# Editing a nanobody against a bacterial nuclease-like domain

The surface this nanobody covers is formed by a stretch of beta structure near the target's N-terminus, a neighbouring helix and a few loop residues. It mixes aliphatic side chains with acidic ones. The target is a bacterial Phage-Barnase-EndoU-ColicinE5/D-RelE like nuclease 2 domain-containing protein, and the binder is a 126-residue VHH. All structures and binding effects here are computed predictions, not experimental findings.

Target sequence: MDTVISVDGVPIRLTEERWFHIVENLDDMAGHYDDVLETVADPDLVLPGYRGSLIAVRNYGRKRYLFAIYRQVSCDDGFVITAYFDSKINRKRAIWKKT

Starting binder: DVQLVESGGGLVQAGGSLRVSCAASGRTSSVRAMGWFRQAPGKEREFVAAIYWSGGSTYYADSVKGRFTISRDSAKNTVYLQMNSLKPEDTAVYYCAATSATRVSRIGKVDSYGYWGQGTQVTVSS

Backbone model:
Amino acid sequence: MDTVISVDGVPIRLTEERWFHIVENLDDMAGHYDDVLETVADPDLVLPGYRGSLIAVRNYGRKRYLFAIYRQVSCDDGFVITAYFDSKINRKRAIWKKT
Amino acid sequence: DVQLVESGGGLVQAGGSLRVSCAASGRTSSVRAMGWFRQAPGKEREFVAAIYWSGGSTYYADSVKGRFTISRDSAKNTVYLQMNSLKPEDTAVYYCAATSATRVSRIGKVDSYGYWGQGTQVTVSS
Repeated sequence: MDTVISVDGVPIRLTEERWFHIVENLDDMAGHYDDVLETVADPDLVLPGYRGSLIAVRNYGRKRYLFAIYRQVSCDDGFVITAYFDSKINRKRAIWKKT
Repeated sequence: DVQLVESGGGLVQAGGSLRVSCAASGRTSSVRAMGWFRQAPGKEREFVAAIYWSGGSTYYADSVKGRFTISRDSAKNTVYLQMNSLKPEDTAVYYCAATSATRVSRIGKVDSYGYWGQGTQVTVSS
């Protein structure tokens, strides 16, 4: 398990259970464990997600954006729910952008 | 490309207090956290405290918890270490350091810090 600090300053955990779930369901995520952590810690932008979750998005080139969905449970705890690559992003929905 | 300049070291009596500062300049946008390490004569450089730029989460070595407080002024790119209840064993050169490392487990690891100041001497007399 590894922890990174979100753009809101909240510690976000990526557990082994969540990571195995991600790669079990999304074959193209294998090998991107560190990229998920980097995306939560240093995104290009953050979008609102389903039911109060947050989506950190980072550009990995060639129209590949990594989307890391996470939840902030408190000011001192949060966790990664899932992650995936996508080529399309709605920047107008961003609630935070890297300057 | 990141320059770190410490100040505020000196001589102080045991039980006293001292505040050291570290100003960062240059290409600081990649810096995720800044911290303090110290090195006493004949010993390895050891972690003291660190603070993240985002959210200001703080981390301390067990030997200084409750006595030392790290803080930051983001407008000045400056980190402070307030050292209270000083003991002779706190005598060391105190180094400011900066890291781009993202994992919290690495915050106390010397090897995770790519930028270092020149150090400031803190001497605690008995």

Residues are numbered sequentially along each chain, not by an antibody scheme.

At the start, the binder's CDR2 rests Y52 against target I5, while S54 hydrogen-bonds to the target backbone at S6 and V7, and S57 does so at G9. In CDR3, T102 lies against target A41. Binder R103 leans on target D2 and L37 and forms salt bridges with D2 and D34. Binder V104 shares a backbone hydrogen bond with target T3 and contacts T3 and I5.

Each design makes one edit to the working design, meaning the best so far, and is compared with it.

## Design 1: R32->L

Problem: How would you describe the impact of R32->L on binding?

Solution: Strongly positive, the prediction suggests. In CDR1, arginine only grazes target A41 and D42, whereas leucine settles against D42. A compact nonpolar side chain may fit this helix end better than a long charged one, despite the nearby acid. Binder S54 also trades its hydrogen bond to target V7 for packing against that residue. The edit joins the working design.

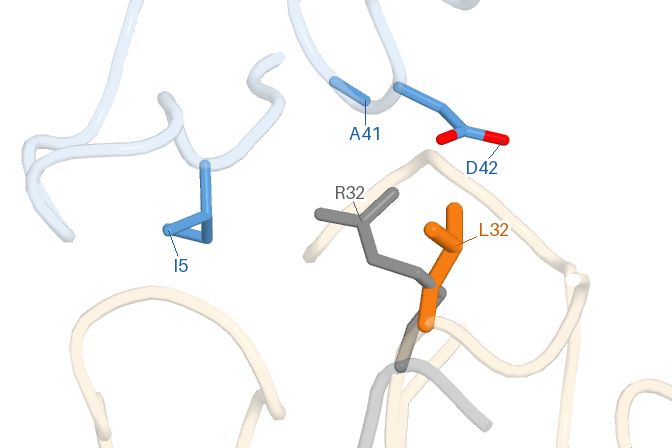
R32->L, with the old side chain gray, the new one orange, and target I5, A41 and D42 blue. Only one of the repeated predictions is pictured each time, with dashes for its possible hydrogen bonds; the discussion ignores those that don't recur across predictions.

## Design 2: S105->N

Problem: Would S105->N make the binder better?

Solution: Probably not; predicted binding is far worse. This CDR3 serine only brushes target D2, and with asparagine the model finds no reliable bound arrangement. The larger amide may crowd the loop, although so light a contact does not explain the loss. S105 stays.

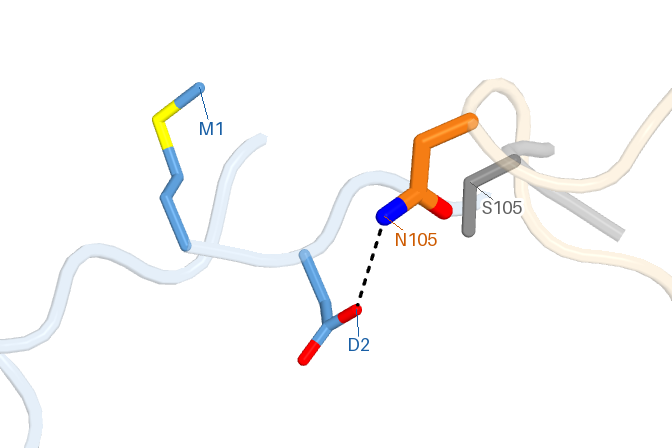
S105->N beside target M1 and D2.

## Design 3: Y52->R

Problem: Is binding preserved, improved or reduced following Y52->R?

Solution: Greatly reduced, in the model. Tyrosine lies against target I5, while the arginine variant cannot be placed with confidence. A flexible, charged side chain is probably a poor substitute for a ring covering a hydrophobic strand residue. Y52 stays.

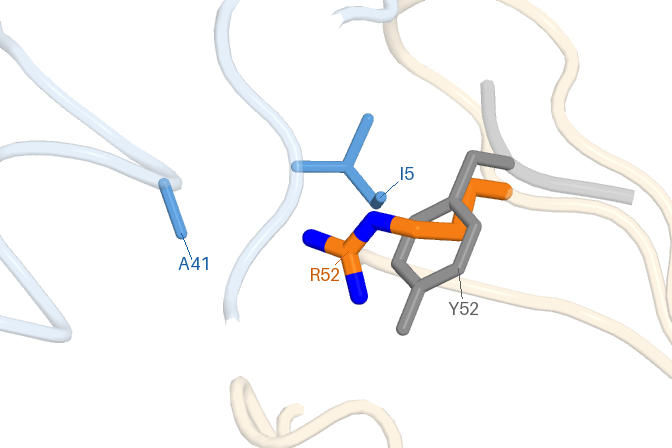
Y52->R with target I5 and A41.

## Design 4: V104->P

Problem: With V104->P, would the binder hold the target more firmly?

Solution: No, much less firmly, by prediction. Valine contacts target T3, V4 and I5 and bonds to T3 backbone to backbone. Proline yields no dependable complex. It lacks a backbone NH and restricts the chain's shape, so it plausibly disrupts pairing with the target strand. The edit is dropped.

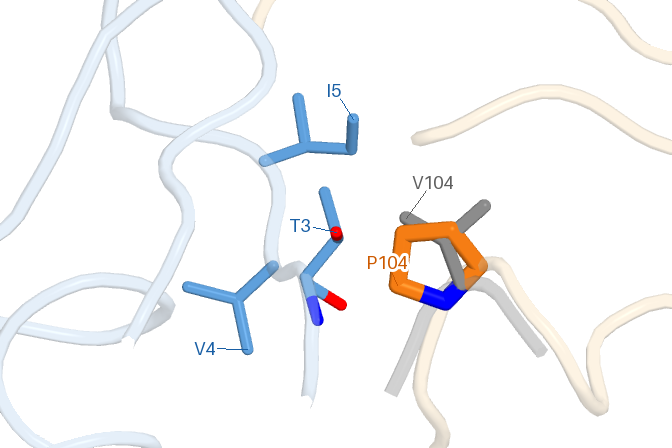
V104->P laid onto the earlier design's pose, with target T3, V4 and I5.

## Design 5: Y52->F

Problem: Does Y52->F help or hurt?

Solution: It hurts predicted binding, though less than arginine does. Phenylalanine keeps the ring and still sits against target I5, so the contacts do not explain the decline. The missing hydroxyl may help position the ring or interact with water. Tyrosine is retained.

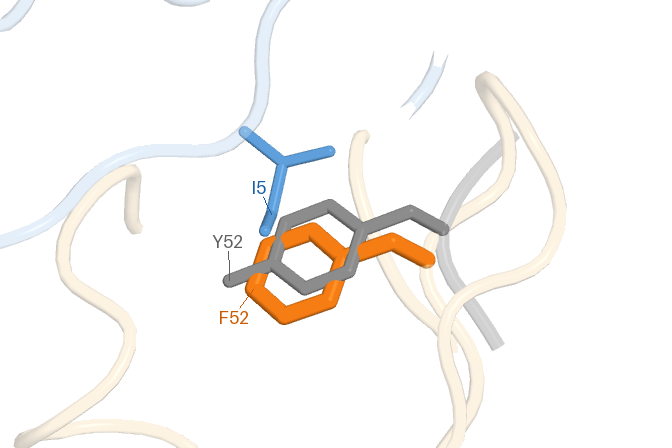
Y52->F next to target I5.

## Design 6: T102->P

Problem: Can T102->P be regarded as beneficial for engaging the target?

Solution: Yes, it is predicted to be beneficial. In the working design, threonine meets target E38 and A41. Proline keeps E38 and reaches V4 and L37 in place of A41, spanning strand and helix. Its nonpolar ring likely suits those aliphatic residues and may steady CDR3. Elsewhere, binder L32 gains contact with target A41, and binder S57 loses its hydrogen bond to target G9. The working design now carries R32->L + T102->P.

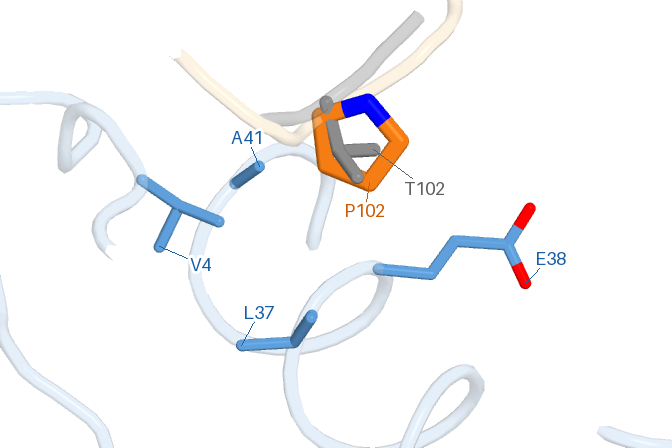
T102->P among target V4, L37, E38 and A41.

## Design 7: V104->A

Problem: What impact does V104->A have on binding?

Solution: A strongly negative one is expected. Valine's contacts with target T3, V4 and I5 give way to an uncertain placement of the binder. Alanine can still make backbone hydrogen bonds, which suggests that valine's branched side chain matters too, through packing or its preference for an extended backbone. V104 stays.

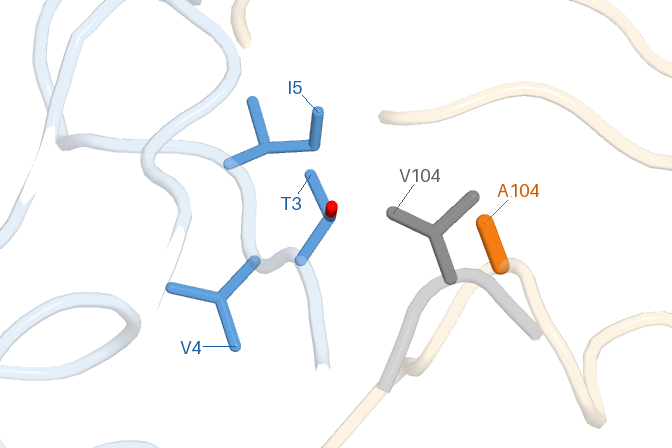
V104->A overlaid on the earlier pose, with target T3, V4 and I5.

## Design 8: G55->S

Problem: Would G55->S improve the binder?

Solution: Probably not; it looks far worse in the model. This CDR2 glycine makes only glancing contact with target G9, and serine leaves no convincing binding mode. The loop may need a backbone shape that glycine adopts easily, or may lack room for a side chain. The edit is set aside.

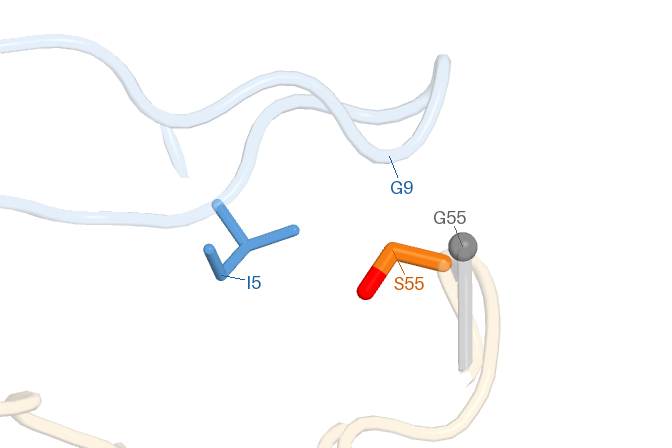
G55->S superimposed on the earlier pose, near target I5 and G9.

## Design 9: G55->V

Problem: Does G55->V preserve, improve or reduce binding?

Solution: It sharply reduces predicted binding. Glycine skims target G9, but the valine variant has no trustworthy docked position. Valine branches close to the backbone, so it could aggravate either problem proposed for serine. G55 stays.

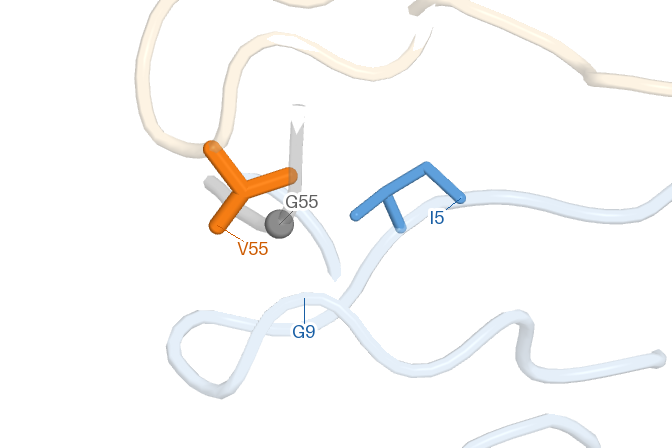
G55->V with target I5 and G9.

## Design 10: S29->F

Problem: Given S29->F, would the binder grip the target more tightly?

Solution: No, the modelled grip is far weaker. In CDR1, serine lightly touches target D42 and the C-terminal K98 and T99. With phenylalanine, the complex becomes uncertain. A large hydrophobic ring seems ill suited to this polar rim. The edit is not kept.

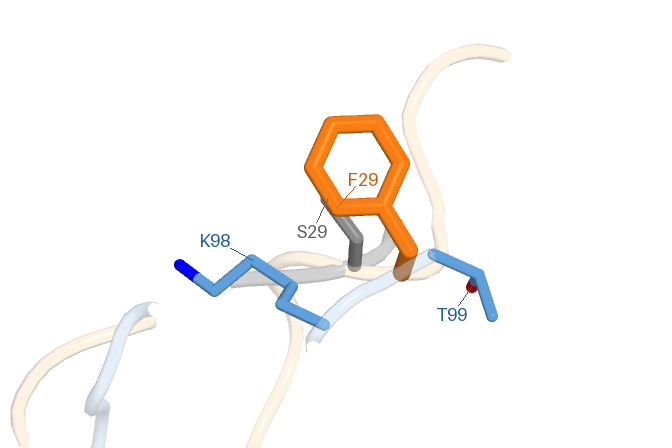
S29->F laid over the earlier pose, beside target K98 and T99.

## Design 11: G55->I

Problem: Does G55->I help or hurt?

Solution: It hurts badly, according to the prediction. Glycine's faint contact with target G9 is replaced by no reliable interface. Since small, polar serine also fares poorly, the likely trouble is having a side chain here at all. Glycine remains.

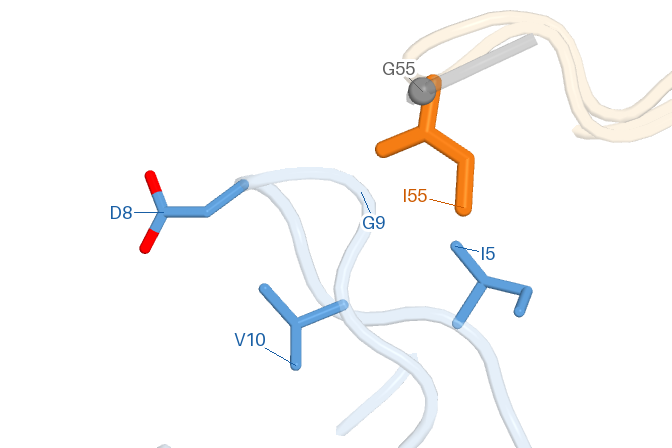
G55->I with target I5, D8, G9 and V10.

## Design 12: S29->H

Problem: Can S29->H be considered beneficial for binding?

Solution: No, it is predicted to be highly detrimental. Serine sits at the fringe of target D42, K98 and T99, and the histidine variant finds no clear placement. Histidine is more polar than phenylalanine yet also fares badly, pointing to ring bulk or the loss of serine's own role in the loop. S29 stays.

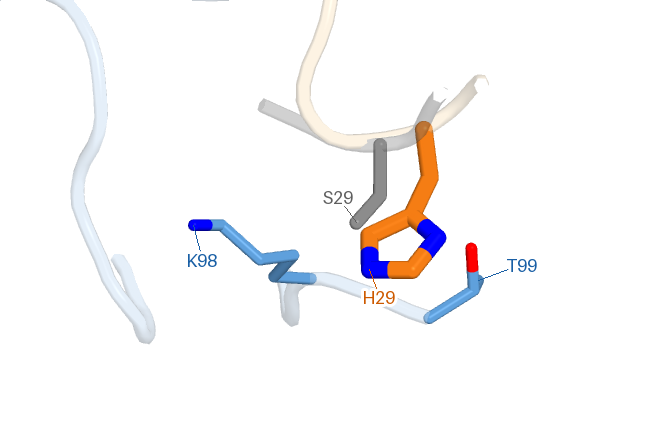
S29->H overlaid on the earlier pose, with target K98 and T99.

## Design 13: Y52->E

Problem: How would you describe the effect of Y52->E on binding?

Solution: Very negative, as computed. The ring that covers target I5 is gone, and no credible complex emerges. Glutamate offers little nonpolar surface, and its charge may be unwelcome on an already acidic site. Tyrosine stays.

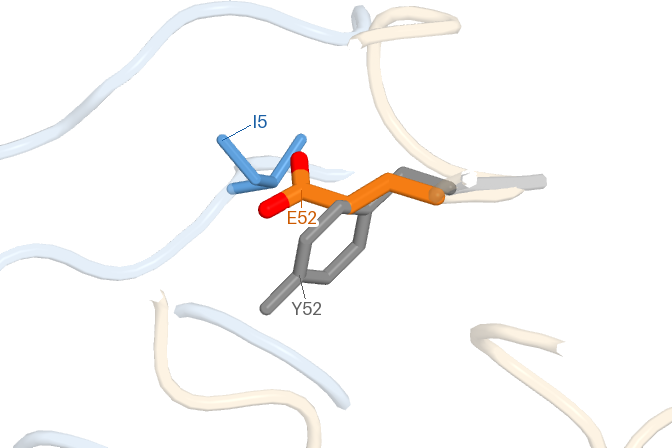
Y52->E placed on the earlier pose, beside target I5.

## Design 14: S112->G

Problem: Would S112->G make a better binder?

Solution: Probably not; modelled binding is much worse. This CDR3 serine has no lasting contact with the target, yet the glycine variant cannot be docked reliably. The contacts offer no explanation, though glycine might loosen the loop that presents binder P102, R103 and V104. S112 is retained.

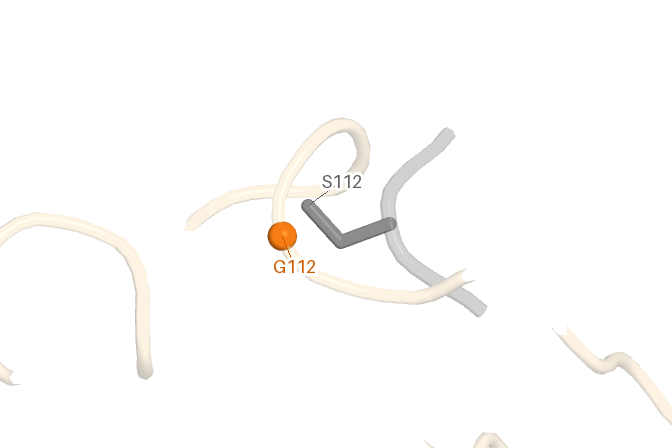
S112->G, with no target residue close enough to draw.

## Design 15: S54->A

Problem: Is binding preserved, improved or reduced following S54->A?

Solution: Greatly improved, in the prediction. In the working design, this CDR2 serine no longer makes its starting hydrogen bonds and only brushes target I5, S6, V7 and G9. Alanine nestles against V7. Removing a hydroxyl that has no target partner probably makes the residue easier to bury beside that valine. The edit is carried forward.

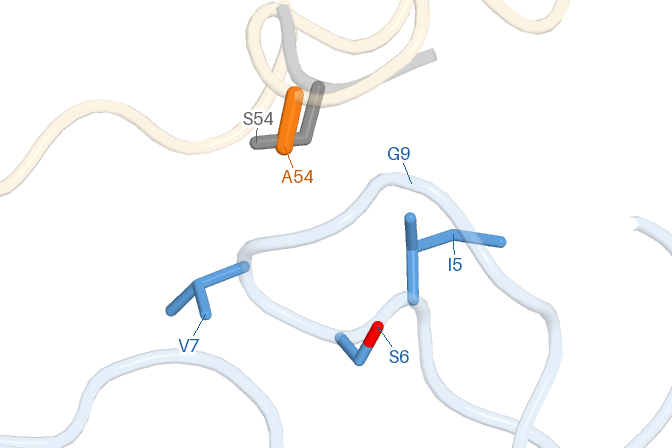
S54->A with target I5, S6, V7 and G9.

## Design 16: V31->T

Problem: With V31->T, would the binder hold on more firmly?

Solution: No, about as firmly as before, the model suggests. Neither residue at this CDR1 position keeps in contact with the target, and their similar shapes probably leave the loop undisturbed. The working design keeps V31.

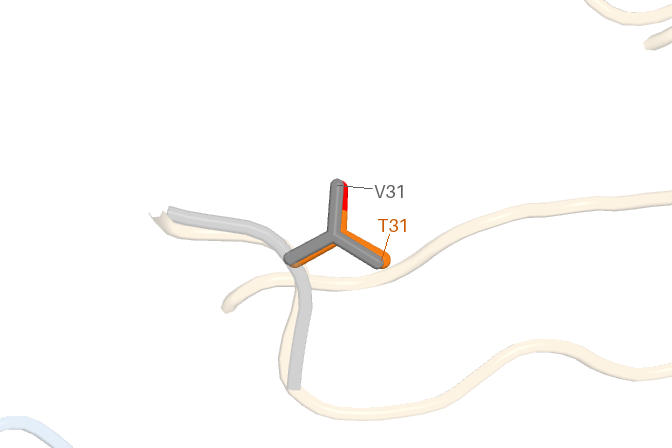
V31->T, with no target residue near enough to show.

## Design 17: Y52->E

Problem: With binder A54 now in place, does Y52->E help or hurt?

Solution: It again hurts predicted binding severely. Tyrosine still rests on target I5, and glutamate again leaves the binder without a dependable position. The nearby gain from alanine apparently cannot make up for losing the ring. Y52 stays.

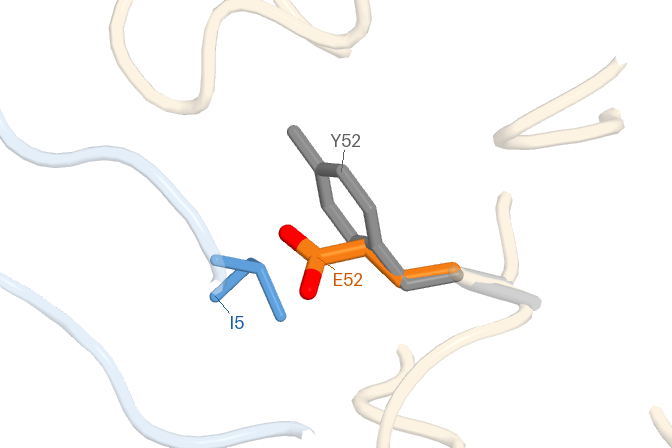
Y52->E superimposed on the earlier design's pose, with target I5.

## The resulting nanobody

The best design overall is Design 15, which carries R32->L + S54->A + T102->P. It is predicted to bind far better than the starting binder, and its interface is modelled with confidence.

Final sequence: DVQLVESGGGLVQAGGSLRVSCAASGRTSSVLAMGWFRQAPGKEREFVAAIYWAGGSTYYADSVKGRFTISRDSAKNTVYLQMNSLKPEDTAVYYCAATSAPRVSRIGKVDSYGYWGQGTQVTVSS

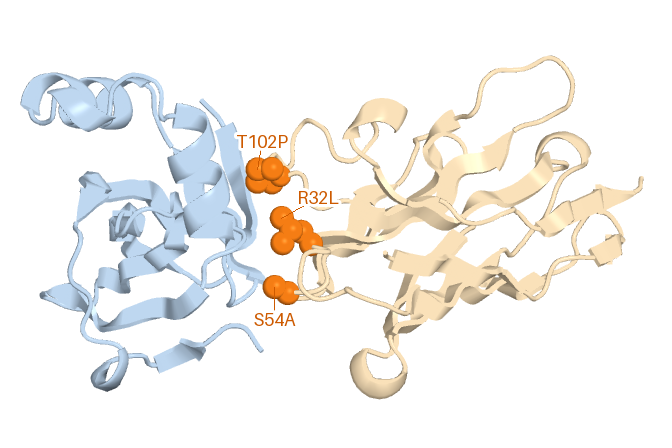
The whole final complex, with the target pale blue, the binder pale orange and the side chains that differ from the start as orange spheres.

## What this target wants from a binder

The predictions favor close, mostly nonpolar contact along the target's strand and helix. In the binder's CDR3, that means a branched valine at 104, paired with the backbone of target T3 and covering T3, V4 and I5, and a proline at 102 against target V4, L37 and E38. Binder R103 supplies salt bridges to target D2 and D34, although no edit tests its importance.

In CDR2, the predictions favor tyrosine at 52, hydroxyl included, over target I5, a small alanine at 54 against target V7, and glycine at 55. In CDR1, they prefer leucine to arginine at 32, beside target A41 and D42.

On the binder, they argue against charge at 52, proline or alanine at 104, side chains at 55, bulky rings at 29, asparagine at 105 and glycine at 112. Several of these positions make little or no contact with the target, so a lightly engaged loop residue should not be assumed free to change.